Tuning a minibinder against a Tolumonas arsenate reductase family protein

The target is a Tolumonas protein from the family of arsenate reductases and their relatives, and its sequence here may cover just one domain.

Target sequence: MAVTIYGIKTCDSVKKAQNWLKQNNIAFELIDFKQTPPDEAQISQWCQSAGWEKLLNKQSKTFRELPPEQKVVHDEEQAIALMHQFPLLIKRPVLVSEENIMIGFSESAYNSLIN

The starting design is a helical minibinder of 94 residues: SPEDRERARLIAFVEFARRTLPPLIERRRGEPGMAEPVDDLEGAFDRFLREARSIPLDDAIGLYDNVLNGLGQVLTEAEFEGLFVAFDAWMAAQ

Predicted complex (target, then binder):
Amino acid sequence: MAVTIYGIKTCDSVKKAQNWLKQNNIAFELIDFKQTPPDEAQISQWCQSAGWEKLLNKQSKTFRELPPEQKVVHDEEQAIALMHQFPLLIKRPVLVSEENIMIGFSESAYNSLIN
Amino acid sequence: SPEDRERARLIAFVEFARRTLPPLIERRRGEPGMAEPVDDLEGAFDRFLREARSIPLDDAIGLYDNVLNGLGQVLTEAEFEGLFVAFDAWMAAQ
Repeated sequence: MAVTIYGIKTCDSVKKAQNWLKQNNIAFELIDFKQTPPDEAQISQWCQSAGWEKLLNKQSKTFRELPPEQKVVHDEEQAIALMHQFPLLIKRPVLVSEENIMIGFSESAYNSLIN
Repeated sequence: SPEDRERARLIAFVEFARRTLPPLIERRRGEPGMAEPVDDLEGAFDRFLREARSIPLDDAIGLYDNVLNGLGQVLTEAEFEGLFVAFDAWMAAQ
């Protein structure tokens, strides 16, 4: 099973996901959003699988500093464009495998990968 | 400097949250599934307040985002937004 984790290397949730994968002997690759930002096609794929509302991080400093008109996100197209412009708005980690796209870290959700 | 002012504002917010939220956080810890999010939030508070004065601003912003994400896991949306409103009012009264 090929697993890729997307996020920011120093993010606590990304570290938890990496540790969980290591503890369960699952090989993975980390792709850092700061060095390798996702393109619109990739973000669109994640939105189609998980829903743009789950992917967009409205709690971040970046989101809170947006102009008010950009904080009202009405649909997936607007969300994709916003996350492409500001990759730090994407919730972390994003786990991608052949069968799964998972947003954020939850031990119970991640346990489904081995059960 | 602009960086010093921004760093100071981030620290002031986290200190304000740490000072005002304990009663709510303790009640929330007792709810199903909330012990881990509360522990994570308290750890994020601790790390930010320990390190934010002495690391580069970009790294401090990263730790600040850990605090915000932790707050989002523990607070309702209304409480989260209300915390910022309360902080702004407190700052204006200083």

Every structure and outcome described here is a computed prediction, with no affinity measurement behind it.

The binder rests its third helix against the target. From that helix, I61, Y64 and L68 lie against target K61, and D65 hydrogen bonds to the same lysine's backbone. L68 also covers target Q59 and S60, while N66 hydrogen bonds to target D12. The binder's first helix reaches target K61 too, through nonpolar contact from L10 and a salt bridge from E6, although E6 sits near the like-charged target E65.

On binder helix 2, D40 pairs with target K16, and R47 pairs with target D12 while lying close to the positive target K15. On helix 4, F80, E81 and F84 gather around target R64, with F80 also meeting target Q59.

Each variant makes one or more swaps in the binder and is compared with the template, meaning the best design so far. Target residues are always labelled as such, and all others belong to the binder.

1. E81L, in helix 4, leaves predicted affinity about the same. The glutamate forms a salt bridge with target R64, whereas the leucine only grazes that arginine. The bridge seems to contribute little, as often happens when charged groups can be satisfied nearly as well by water. The starting design remains the template.

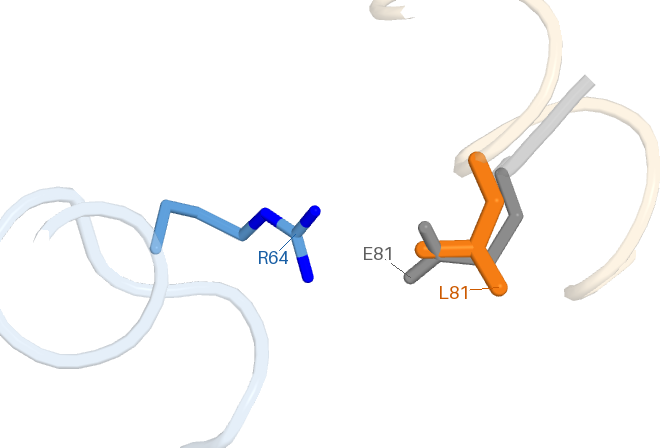
The E81L swap beside target R64, with the old side chain in gray, the new one in orange and the target in blue. Only one of the repeated predictions is pictured each time, with dashes for its possible hydrogen bonds; the description keeps to bonds found in a majority of the models.

2. With G62D, in helix 3, predicted affinity increases. Glycine has no side chain and makes no lasting contact here. The aspartate hydrogen bonds to target T10 and forms a salt bridge with target K34, both in loops. A carboxylate can accept a hydrogen bond and balance a lysine's charge at once, which probably explains why it suits this spot. The variant becomes the template.

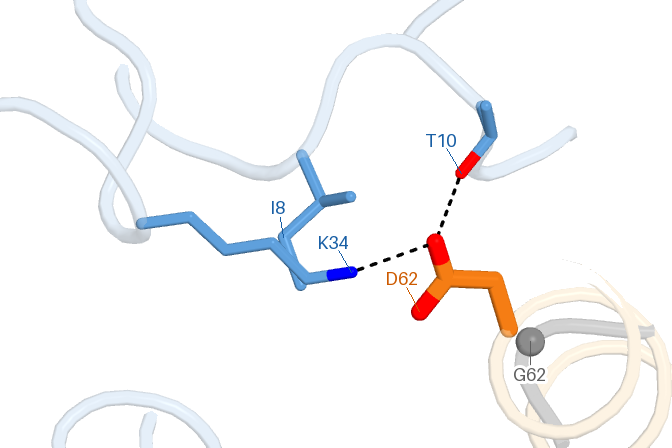
G62D with target I8, T10 and K34.

3. E6H and L10F in helix 1, together with D40N in helix 2, lower predicted affinity sharply. H6 gives up the packing and salt bridge that glutamate makes with target K61, while F10 rests against that lysine as leucine does. N40 holds target K16 by a hydrogen bond in place of a salt bridge, and the template's bridge from binder E36 to target K16 also goes. Weaker charge pairing with these lysines is a plausible cause, but the swaps cannot be judged separately. None is kept.

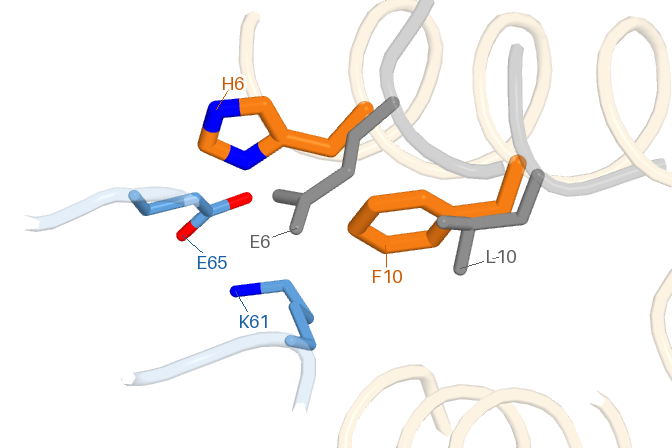
E6H and L10F, shown with target K61 and E65.

4. The helix 3 swap Y64H underperforms the template in silico. Tyrosine lies against target K61, but the smaller, more polar histidine hardly reaches it, and binder F80 also loses its contact with target R64. Lysine carries a long hydrocarbon stem beneath its charge, and a broad aromatic ring probably covers that stem better. Y64 stays.

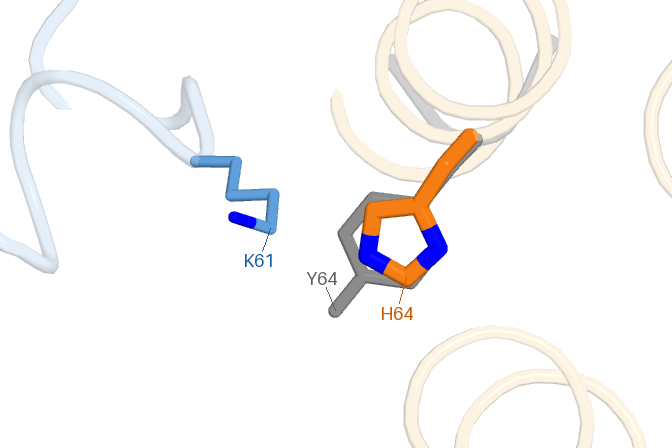
Y64H next to target K61.

5. Combining D40E, Y64F and F80H gives a much lower predicted affinity. E40 keeps the salt bridge to target K16 and adds packing against it, and F64 still leans on target K61. In helix 4, however, H80 loses the phenylalanine's hold on target Q59 and R64. Binder E36 also parts from target K16. The contacts make position 80 the leading suspect, though no variant tests it alone, and the template is unchanged.

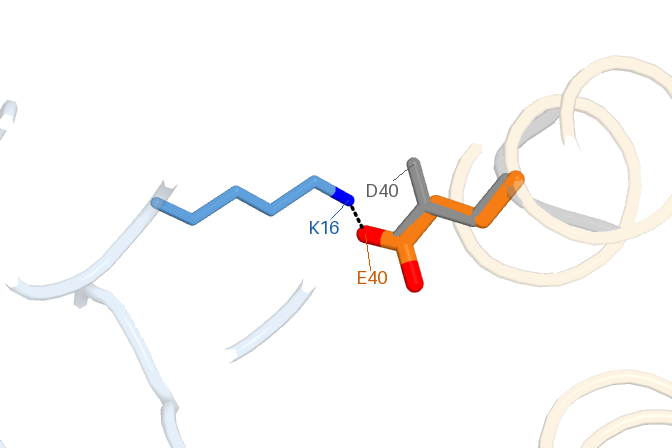
D40E alongside target K16.

6. A variant carrying P22A in helix 1 and I61E in helix 3 outperforms the template in silico. Binder E61 preserves the isoleucine's packing against target K61 and adds a salt bridge, so glutamate appears to serve both the stem and the tip of the lysine. Elsewhere, binder R9 gains a bridge to target E65 while approaching the like charge of target K61. Position 22 has no stable contact before or after, although alanine generally suits a helix better than proline. Either swap could contribute, and both enter the template.

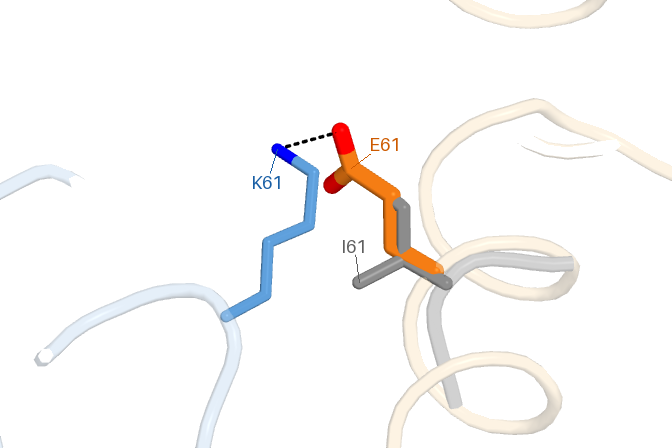
The binder's I61E swap with target K61.

7. Predicted affinity increases when D39E in helix 2 is combined with D58E and L63A in helix 3. D58 only brushes target K34, whereas glutamate, one methylene longer, forms a salt bridge with it. Positions 39 and 63 have no persistent contact with the target in either form, and binder R47 is no longer close to the like-charged target K15. The extra reach at 58 is the most visible explanation, but its effect is not isolated. All three swaps are carried forward.

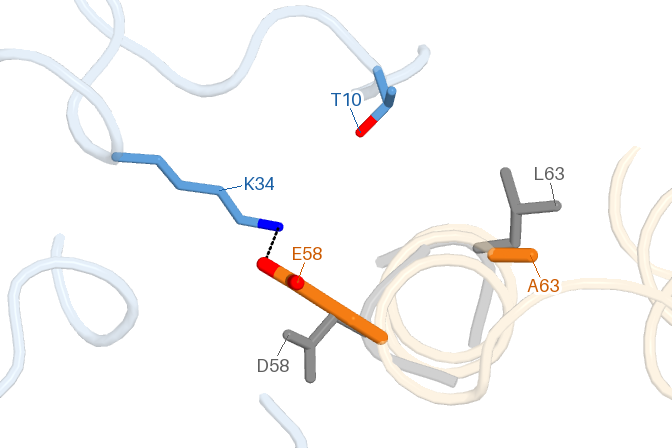
D58E and L63A, with target T10 and K34.

8. Y64Q, D65Q and F80D together cause a large drop in predicted affinity. Q64 scarcely meets target K61. Q65 retains the hydrogen bond to that lysine's backbone and lies against target S60, but lacks the salt bridge that D65 makes with target R92 in the template. D80 exchanges packing on target Q59 and R64 for a bridge to the arginine. In addition, binder E61 disengages from target K61, and L68 from target S60. The new polar contacts apparently cannot make up for such widespread losses, and the template stands.

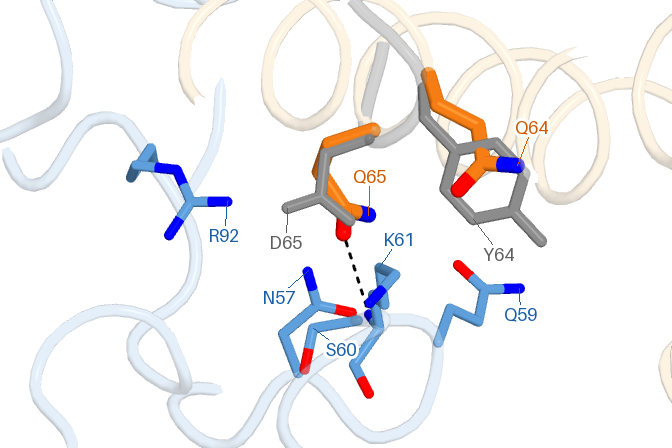
D65Q and Y64Q among target N57, Q59, S60, K61 and R92.

9. The variant with D62G, D65E and F80S underperforms in silico by a wide margin. Returning to glycine at 62 removes the links to target T10 and K34, undoing the swap favored in variant 2. The small S80 makes only glancing contact with target Q59 and R64. E65 keeps the aspartate's interactions and adds packing against target K61, while binder E61 loses its own packing there. The changes at 62 and 80 look the likelier causes, and no swap is retained.

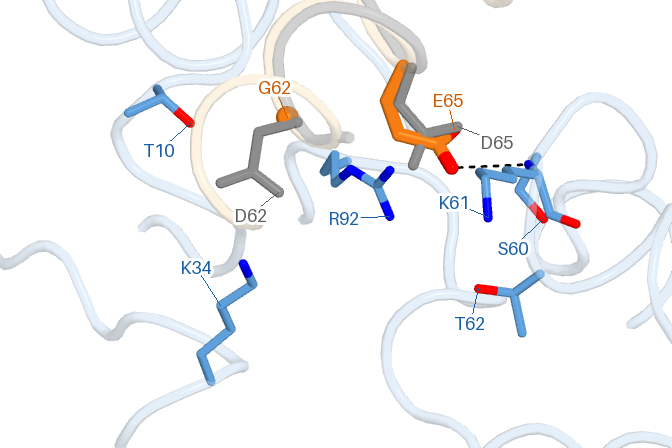
D65E and D62G with target T10, K34, S60, K61, T62 and R92.

10. Pairing G72D in helix 3 with F84V in helix 4 makes predicted affinity far lower. D72 settles against target Q59, which glycine only skims, but valine gives up most of the contact that F84 has with target R64. An aromatic ring can lie along an arginine's stem or its flat, charged head, and a short branched side chain is a poor substitute. That loss may explain the result, though a cost from D72 cannot be excluded. Both swaps are dropped.

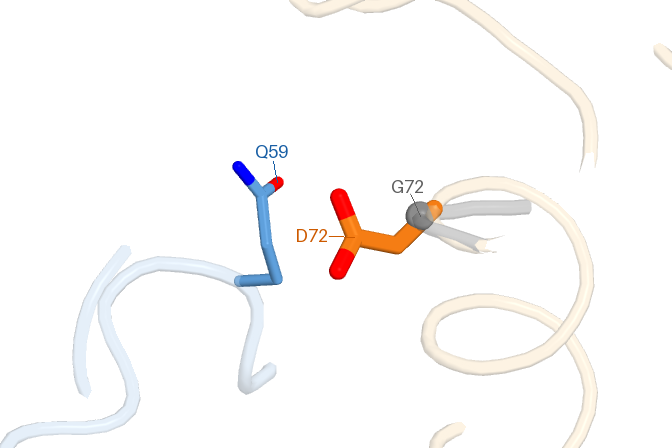
G72D beside target Q59.

11. With N66H in helix 3 and F84D in helix 4, predicted affinity decreases steeply. In the template, N66 fits against target C11 and D12, hydrogen bonding to the backbone of target T10 and D12 and to the latter's side chain. The bulkier histidine merely brushes target D12 and S13. D84 replaces ring packing on target R64 with a salt bridge. Binder E36 and D40 also release target K16, and D62 loses its hydrogen bond to target T10. New packing by D62 on target C11 and by L68 on target R64 evidently does not compensate, so the template stays.

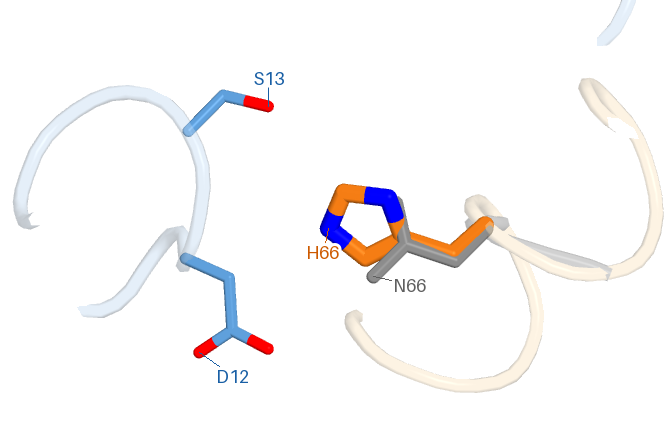
N66H near target D12 and S13, with the old binder superimposed on the new pose.

12. F84T alone gives a far lower predicted affinity. Threonine hardly contacts target R64, and binder E81 loses its salt bridge to that residue. Since variant 1 gives up the same bridge at little cost, the missing ring is the more likely cause. This single swap also suggests that losing F84 contributes to the outcomes of variants 10 and 11. The phenylalanine is retained.

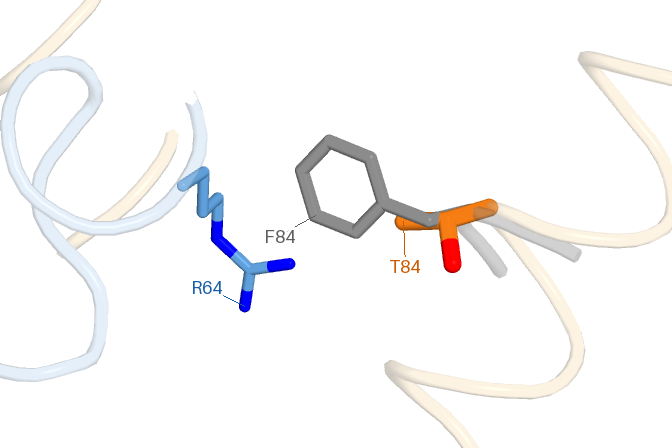
F84T with target R64.

13. L10D, E36D and N66D, in helices 1, 2 and 3 respectively, together underperform the template in silico. D10 trades nonpolar contact with target K61 for a salt bridge, and the shortened D36 no longer reaches target K16. D66 stays against target C11 and D12 but keeps only the hydrogen bond to the latter's backbone. It lacks the donor group of asparagine and places a negative charge beside target D12, a plausible penalty. Packing also shifts: binder E6 gains it on target K61 and E58 on target K34, while E61 loses it on target K61 and F80 on target R64. No single swap can be blamed, and none is adopted.

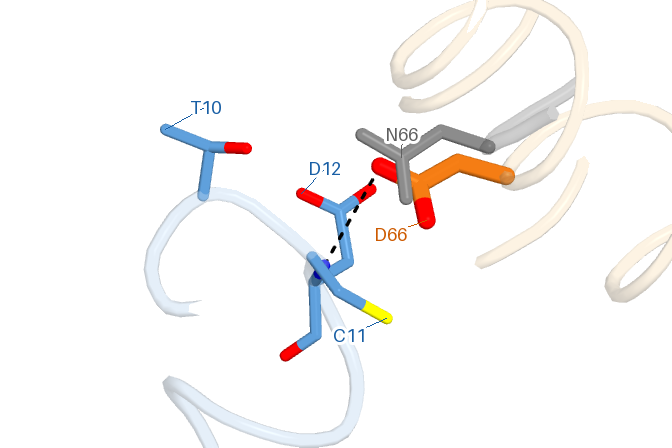
N66D with target T10, C11 and D12.

14. A78R, in helix 4, has no appreciable effect on predicted affinity. Neither alanine nor arginine makes a lasting contact with the target, so the added length and charge seem to find no partner there. The template keeps A78.

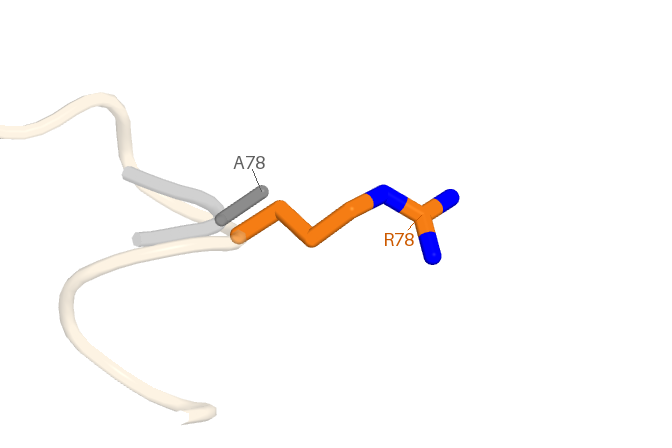
A78R, with no target residue near enough to draw.

15. After A35R, in helix 2, predicted affinity is essentially unchanged. Although the neighboring E36 pairs with target K16, position 35 does not engage the target with either side chain. Successive residues in a helix point about 100 degrees apart, so neighbors in sequence can have very different roles. This swap is not carried forward.

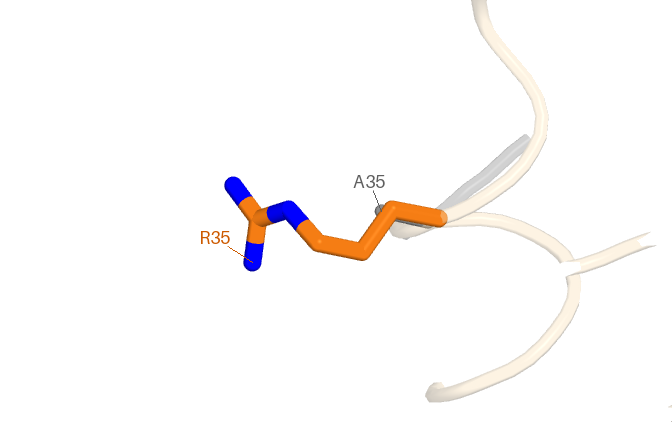
A35R, where no target residue lies close enough to be shown.

16. Making D40N, R47Q and D62Q together lowers predicted affinity greatly. Each swap replaces a charge with a neutral amide. N40 loses target K16, Q47 only grazes target D12, and Q62 lies against target C11 instead of bonding to target T10 and K34. Binder E36 also leaves target K16, and N66 loses its contact with target C11 and its hydrogen bond to the backbone of target D12. A new hydrogen bond from binder N69 to target N57 does not appear to offset this. The charged pairs probably matter as a group, and the template keeps them.

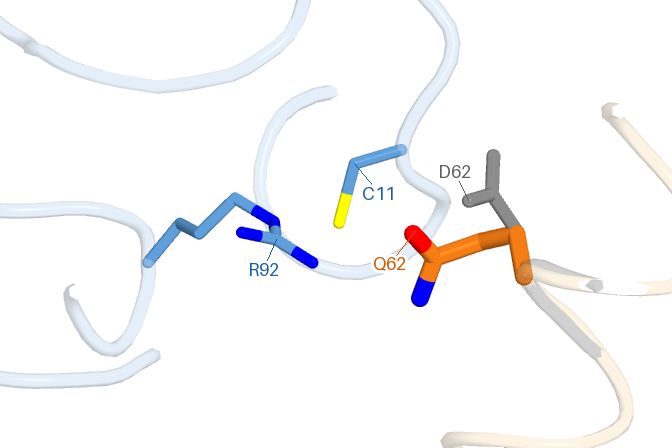
D62Q with target C11 and R92, the old binder overlaid on the new pose.

17. The single swap F84Q strongly underperforms the template in silico. Glutamine is longer than valine or threonine, yet it too makes only faint contact with target R64. Length alone therefore seems insufficient, and the broad, flat face of phenylalanine is the likeliest feature that every tested replacement lacks. F84 remains.

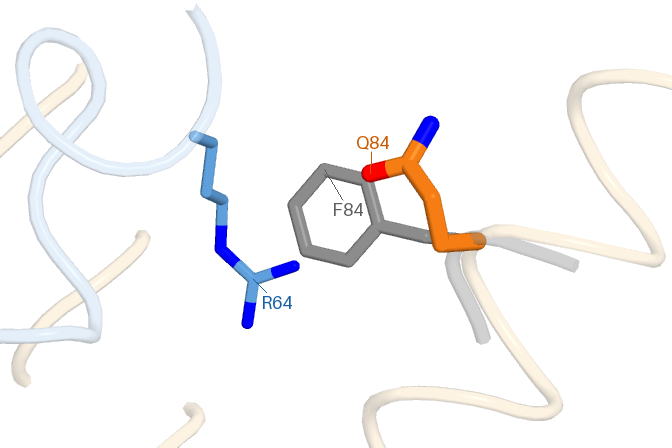
F84Q next to target R64.

The best design overall is the template established by variant 7: SPEDRERARLIAFVEFARRTLAPLIERRRGEPGMAEPVEDLEGAFDRFLREARSIPLEDAEDAYDNVLNGLGQVLTEAEFEGLFVAFDAWMAAQ

It carries P22A, D39E, D58E, I61E, G62D and L63A. Its predicted affinity is far higher than that of the starting design, and its interface is modelled with confidence.

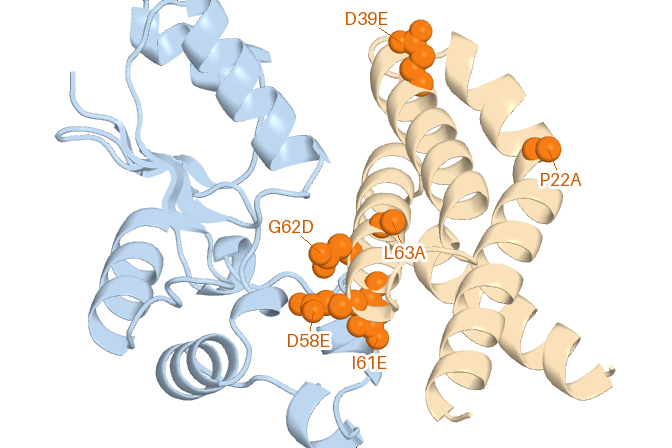
The whole final complex, with the target in pale blue, the binder in pale orange and the side chains that differ from the start as orange spheres.

For this target, the predictions favor acidic side chains placed within reach of its lysines and arginines. On helix 3, the clearest case is D62, which joins target T10 and K34. Glutamates at 58 and 61, facing target K34 and K61 respectively, also appear helpful, though each arrives with other swaps. Combined variants further support keeping E36 and D40 against target K16, an acid at 65 against target R92, E6 against target K61, and the positive R47 against target D12. At 66, they point to asparagine, a small neutral amide that can bond to the target's backbone.

The predictions also favor aromatic packing against the target's long basic side chains. F84 on target R64 has the strongest support, followed by Y64 on target K61. F80 on target Q59 and R64 looks important but is only changed alongside other positions, and L10 and L68 complete the nonpolar surface around target K61. The swaps tried at 35, 78 and 81 make little difference. The changes to avoid, as modelled, are replacing those rings with small or polar residues even when a salt bridge results, neutralizing several paired charges at once, and putting an acid or a bulky ring at 66 beside target D12.